# Tuning a minibinder against a bacteriocin immunity protein

The target is a bacteriocin immunity protein from Schleiferilactobacillus harbinensis.

Target sequence: MERKELIDLLKQMQFNQPNEKSMIDESIAALTAGNNVHQVLMNLGLQLNKLAVSRKISPEGLKLYMRLIKANQPTRSEAFGLSTLSWFPK

Starting binder: SKQILRQVLEAIEDNIQFLKEDDSPPALDLVRLSLIFNLKILDTFAKKEINKKLIKFHIDYLSNPNIPFTQDMLIEDAKKIYQIAEKVLQDQ

Computed backbone of the complex, before any changes:
């Protein structure tokens, strides 16, 4: 997922819970500041997992988490080697 | 880094505990996808070929639409993934 796509996704979603809103705002700020996109995605996904399995995640938070799981497919990160040797043929 | 990998270990433990408390189809689906997410993080940091091959095997396994995953299958696989995560962390 590209930086602009991730920022746009995060901005279009509305979060009523302060902890989720803060988590999202911090992620947008990190992306805007030029932080590594994959790093921000991994950190955000781990935070959302913690909310999900502790039953504290909102419906909006869960929707975001499921989108992040699907978006963390090997794409540009396929250049790290393993995804080019993937069991999933072209 | 090591901090992210320790969070992966914690996440896997939390997923196992979650499944012990909830084996509904939505809970199974959530944990299956969460394990795939953690495996992709492990793939980012894995240095040894044996660990990369194990990670790929588990991603392919959990992604297979023809497997009717049960609570026991996912807990067992999560425990194996936890061991892989420990090895990846040790290699840092």
């Amino acid at each position: 997922m590209e930086r602009k796509e991730l920022i746009d996704l995060l901005k279009q979603m509305q979060f009523n819970q302060p902890n989720e809103k803060s988590m999202i705002d911090e992620s947008i700020a990190a992306l805007t500041a030029g932080n590594n996109v994959h790093q921000v995605l991994m950190n955000l996904g781990l935070q959302l997992n913690k909310l999900a399995v502790s039953r504290k995640i909102s419906p909006e938070g869960l929707k975001l988490y499921m989108r992040l799981i699907k978006a963390n497919q090997p794409t540009r990160s396929e250049a790290f080697g393993l995804s080019t040797l993937s069991w999933f043929p072209k | 880094s090591k901090q992210i990998l320790r969070q992966v270990l914690e996440a896997i433990e939390d997923n196992i505990q979650f499944l012990k408390e909830d084996d509904s189809p939505p809970a199974l689906d959530l944990v299956r996808l969460s394990l795939i997410f953690n495996l992709k993080i492990l793939d980012t940091f894995a240095k040894k070929e044996i660990n990369k091959k194990l990670i790929k095997f588990h991603i392919d396994y959990l992604s297979n639409p023809n497997i009717p995953f049960t609570q026991d299958m996912l807990i067992e696989d999560a425990k194996k993934i936890y061991q892989i995560a420990e090895k990846v962390l040790q290699d840092q």

All structures and binding outcomes here are a computer model's predictions, not measurements.

## 1. What does I4S/E21D/T44N/I59L do to the starting binder?

It is predicted to weaken binding greatly. On binder helix 2, T44 rests against target H38, whereas N44 meets target F88 in a shifted pose. The small S4 reaches target M42, D21 and L59 only graze the target, and binder N15 loses its hydrogen bond to target N49. No single mutation can be blamed, and the starting design remains the current lead.

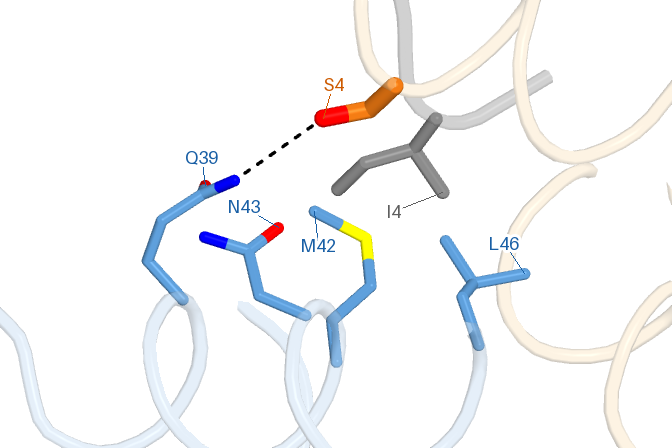
I4S beside target Q39, M42, N43 and L46, with the old side chain gray, the new one orange and target residues blue. Dashes in these pictures mark polar contacts in a single prediction; some don't hold up in repeat predictions, and the text doesn't count them.

## 2. How does I4M/E21R/K52E/K56V fare?

This candidate is predicted to bind much more weakly. In the current lead, I4 and E21 on helix 1 only brush the target, while K52 and K56 on helix 3 make no lasting contact. The mutant cannot be placed reliably, so contacts offer no explanation.

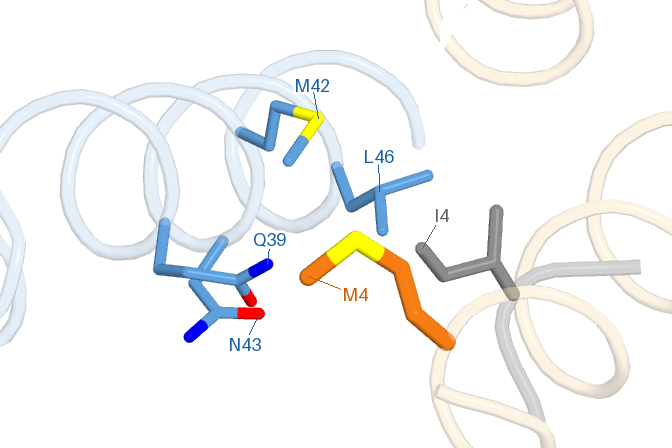
I4M with target Q39, M42, N43 and L46.

## 3. What happens with I4M/Q7K/P25E/D91N?

The predicted effect is positive, and this candidate becomes the current lead. Where binder I4 skimmed the surface, the longer, flexible methionine settles against target M42 and N43. Binder F37 also gains contact with target M42. Binder K7 sits more loosely on target L46 than Q7 did, and positions 25 and 91 stay off the interface. Better packing at position 4 is a plausible cause, though it is not tested alone.

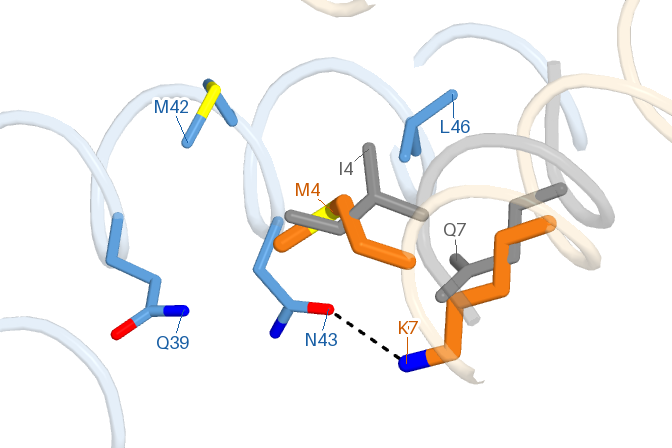
I4M and Q7K near target Q39, M42, N43 and L46.

## 4. Does N15D change the picture?

It is predicted to weaken binding sharply. N15, on binder helix 1, hydrogen-bonds to target N49, but aspartate only grazes target N49 and V53. The bond from binder S34 to target Y65 disappears too. Aspartate has nearly the same shape but is charged and lacks a side-chain hydrogen-bond donor, suggesting that this spot prefers a neutral amide.

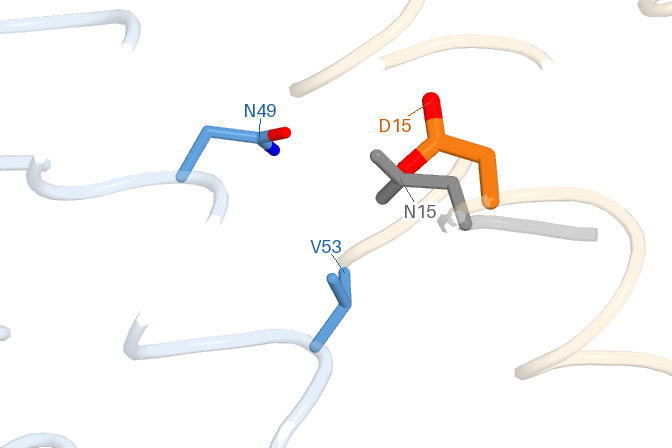
N15D beside target N49 and V53.

## 5. What comes of F18M/F37Q/N38Q/L62K?

The predicted effect is strongly negative. In the current lead, F18 lies against target V53 and R55, and F37 covers target L41, M42, G45 and I69. Binder N38 and L62 make little or no contact. Removing two aromatic rings probably costs hydrophobic packing, but the model finds no trustworthy arrangement to confirm it.

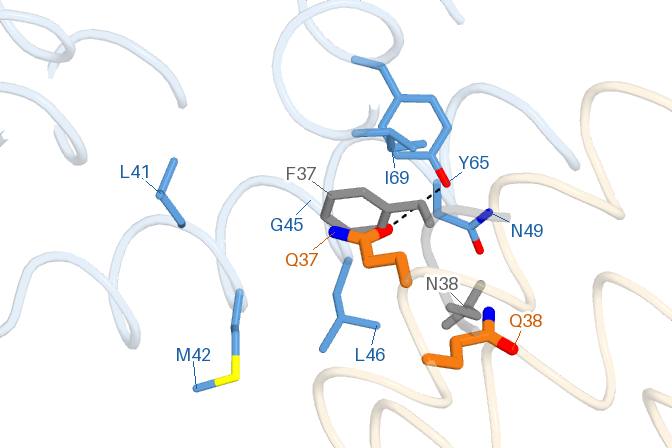
F37Q and N38Q among target residues including M42, G45, L46 and N49.

## 6. How does the binder respond to L30S?

It is predicted to bind far more weakly. L30, on binder helix 2, nestles against target A52 and Y65, while serine only just reaches target Y65 and I69. Binder F37 and K40 also lose target L41 and Q73, respectively. A short polar side chain seems unable to fill this hydrophobic patch.

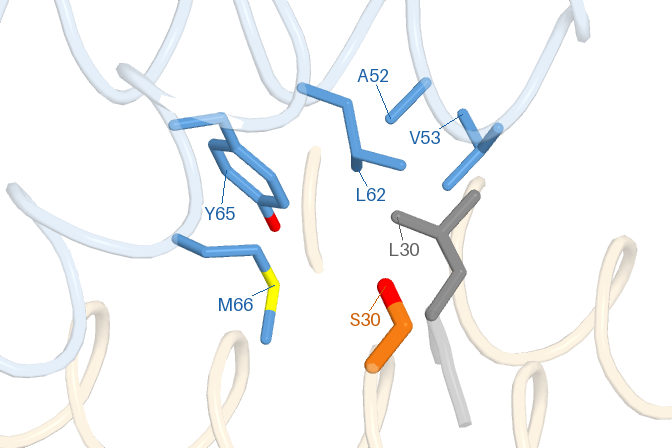
L30S with target A52, V53, L62, Y65 and M66.

## 7. What about R32Q/L33I/F37L/S63H?

Predicted binding is much weaker. The pose moves, and binder L37 keeps only target G45 from the ring's four partners. Binder K40 loses its hydrogen bond to the backbone of target N72. New contacts from binder Q32, I33 and H63 to target R76, F80 and Q73, respectively, evidently do not compensate.

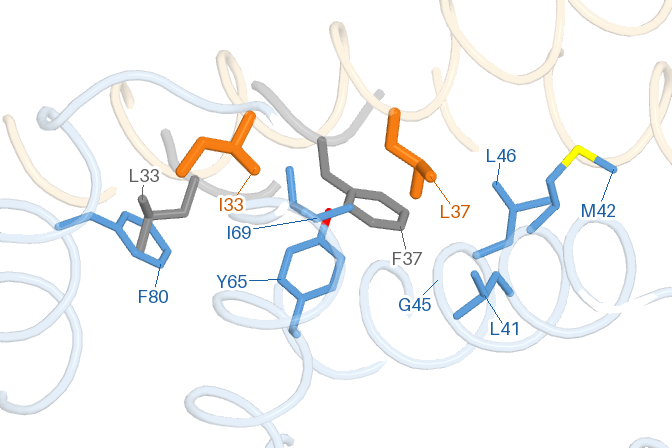
F37L and L33I near target residues including M42, G45, I69 and F80.

## 8. What does F37L do alone?

Its predicted effect is strongly negative as well. Leucine again retains target G45 but gives up L41, M42 and I69, and the binder shifts, taking its T44 from target H38 to M42. Glycine has no side chain, so target G45 likely leaves a hollow that a broad ring spans better than leucine can.

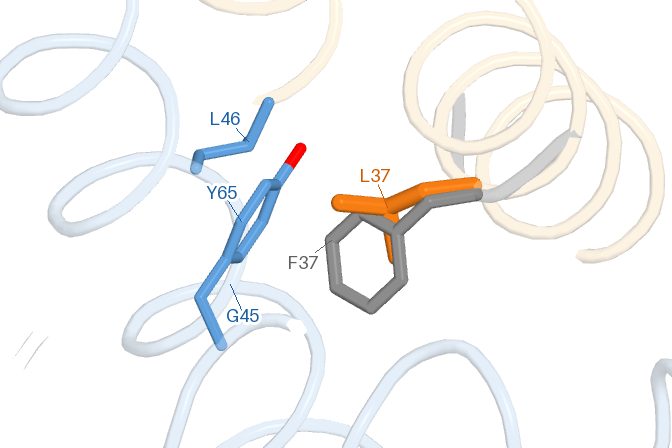
F37L with target G45, L46 and Y65, the old binder overlaid on the new pose.

## 9. Where does N15V/I36R/K40L/I41V take the design?

This candidate is predicted to bind more weakly. Binder V15 and L40 cannot make their predecessors' side-chain hydrogen bonds to target N49 and N72, and the shorter V41 keeps target M42 but loses L46. In the altered pose, binder R36 bonds to the backbone of target I69, and binder D14 forms a salt bridge with target K50. These gains may cushion the losses.

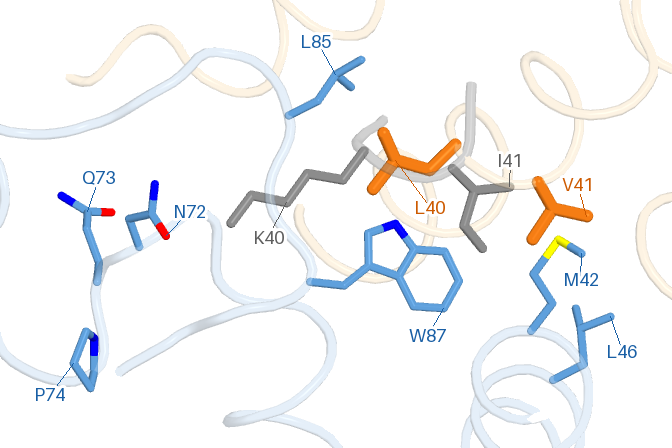
K40L and I41V with target residues including M42, L46, N72 and W87.

## 10. How does M4F/K7F/I41M/N66L compare?

It is predicted to weaken binding considerably. Every new side chain finds a hydrophobic partner among target M42, L46 and F80. However, the binder moves, its N15 loses the bond to target N49, and its L30 and F37 lose target A52 and L41, respectively. The added bulk may pull established contacts out of register.

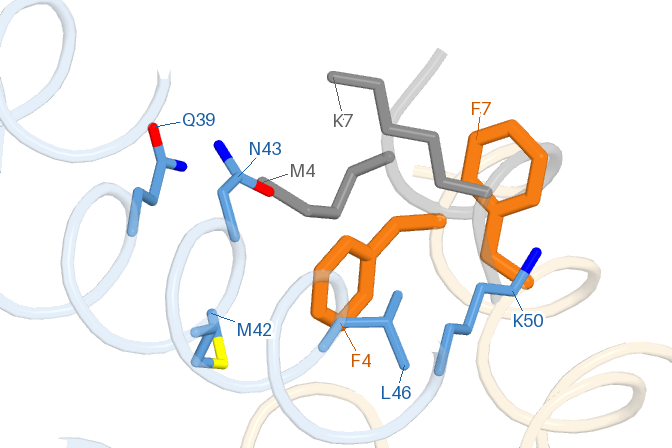
M4F and K7F beside target Q39, M42, N43, L46 and K50.

## 11. What is the effect of K53L?

The predicted effect is negative, so the current lead stays. Position 53, on binder helix 3, has no stable contact with the target as either lysine or leucine. The contacts do not explain this result.

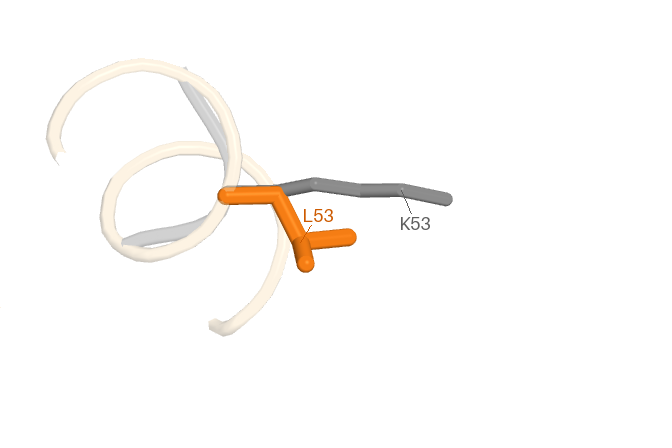
K53L, with the old binder overlaid on the new pose and no target residue close enough to draw.

## 12. How does K7M/F37D/K48E/P65K turn out?

This candidate is predicted to bind far more weakly. Binder D37 holds on to target I69 alone, the pose changes, and binder S34 loses its bond to target N49. Binder M7 leans on target L46, while the two loop mutations make little or no contact. A charge in the ring's hydrophobic site is a likely cause, though other mutations accompany it.

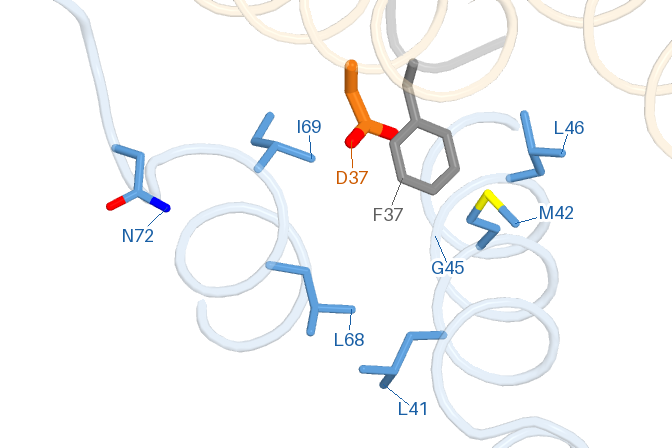
F37D among target residues including L41, M42, G45 and I69.

## 13. What does N38F bring?

It is predicted to strengthen binding, and it joins the current lead. N38, on binder helix 2, only brushes target L46, whereas phenylalanine lies against both L46 and N49. Neighboring binder F37 trades target L41 for L46, and binder K40 lets go of target Q73. The ring appears to fill underused space over a hydrophobic side chain.

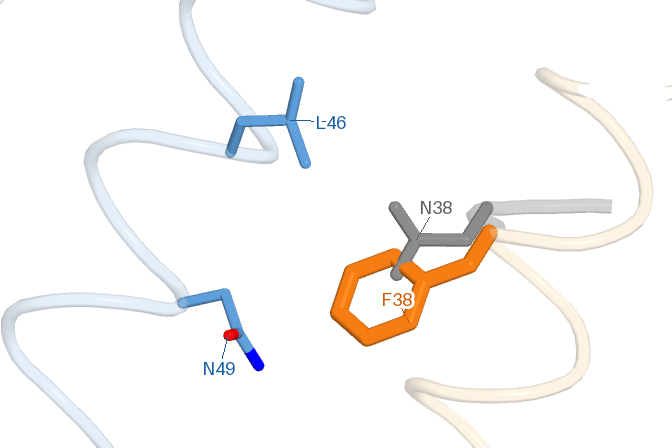
N38F beside target L46 and N49.

## 14. What happens with K53I?

Predicted binding is essentially unchanged, and the current lead keeps K53. Neither side chain engages the target, although binder M4 loses contact with target N43. The contacts do not reveal why isoleucine is tolerated here when leucine was unfavorable in the earlier lead.

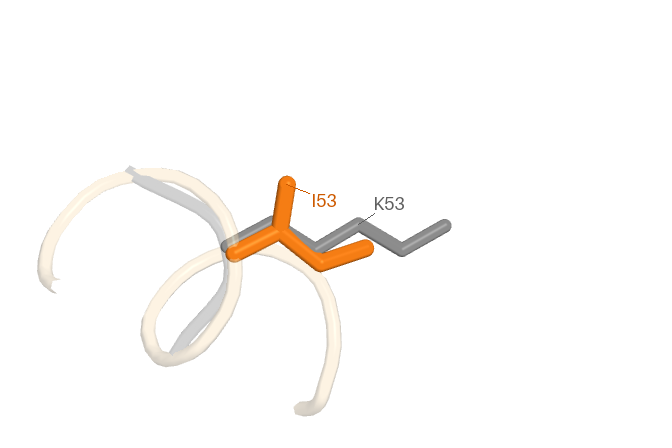
K53I, with the old binder superimposed on the new pose and no target residue within drawing range.

## 15. How does M4Q/E10Q/K40Q/F45A perform?

The predicted effect is about neutral, so the current lead stands. Binder Q4 replaces methionine's packing with hydrogen bonds to target Q39 and N43, and binder Q40 preserves the bond to the backbone of target N72. Binder E10's salt bridge to target K50 and binder F45's contact with target M42 both vanish. Either these contacts matter little, or the gains offset them.

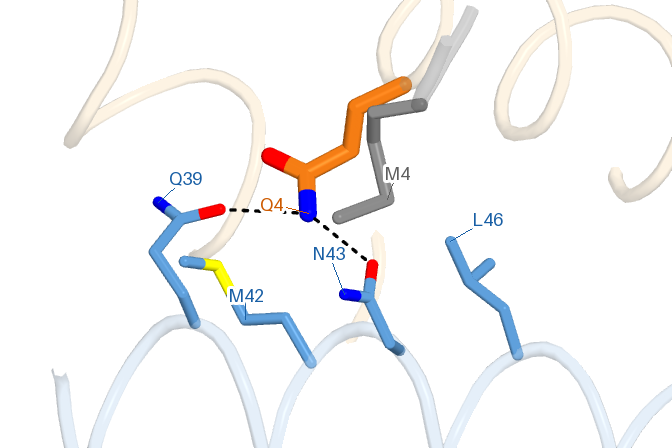
M4Q with target Q39, M42, N43 and L46.

## 16. What does F38Y do?

It is predicted to weaken binding greatly. Binder Y38 still rests on target L46, but it hydrogen-bonds to target N49 instead of packing against it. The hydroxyl may crowd the site, or cost more to strip of water than the bond repays. The contacts alone do not account for so large a drop.

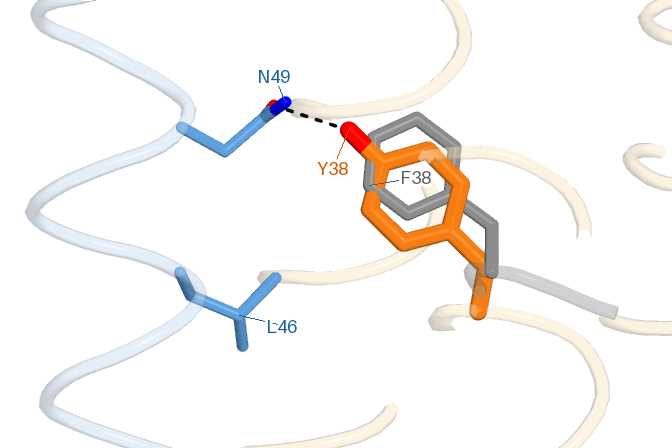
F38Y beside target L46 and N49.

## What this target wants from a binder

The best design is candidate 13, which carries I4M/Q7K/P25E/N38F/D91N and is predicted to bind far more tightly than the start.

Final binder: SKQMLRKVLEAIEDNIQFLKEDDSEPALDLVRLSLIFFLKILDTFAKKEINKKLIKFHIDYLSNPNIPFTQDMLIEDAKKIYQIAEKVLQNQ

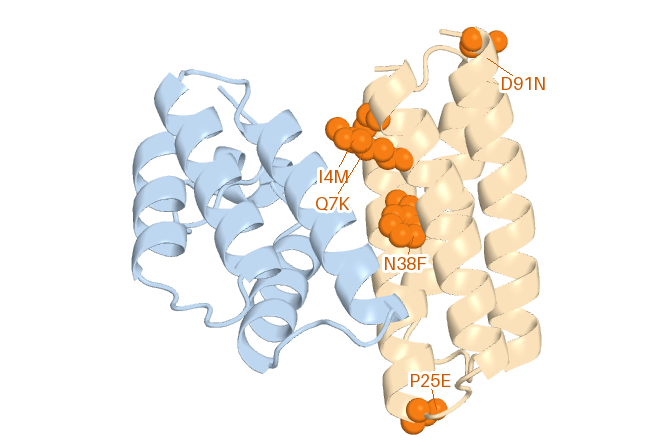
The final complex, with the target pale blue, the binder pale orange and side chains that differ from the start as orange spheres.

The predictions favor a hydrophobic face on binder helix 2. Phenylalanine at 37 spans target G45 and its neighbors M42, L46, Y65 and I69. A second phenylalanine at 38 covers target L46 and N49, and leucine at 30 meets target Y65. Binder I41, on target M42 and L46, and helix 1's F18, on target V53 and R55, extend the packing, though neither is tested alone.

The favored designs also keep neutral hydrogen-bonding groups, binder N15 and S34, directed at target N49, with S34 reaching target Y65 too. The edges look more forgiving: in combination, glutamine at binder positions 4, 10 and 40 and alanine at 45 leave predicted binding about the same.

On the binder, the predictions argue against a smaller or polar residue at 37, serine at 30, aspartate at 15 and tyrosine at 38. They also favor preserving the pose, since every candidate that shifts it fares worse, even when it gains new contacts.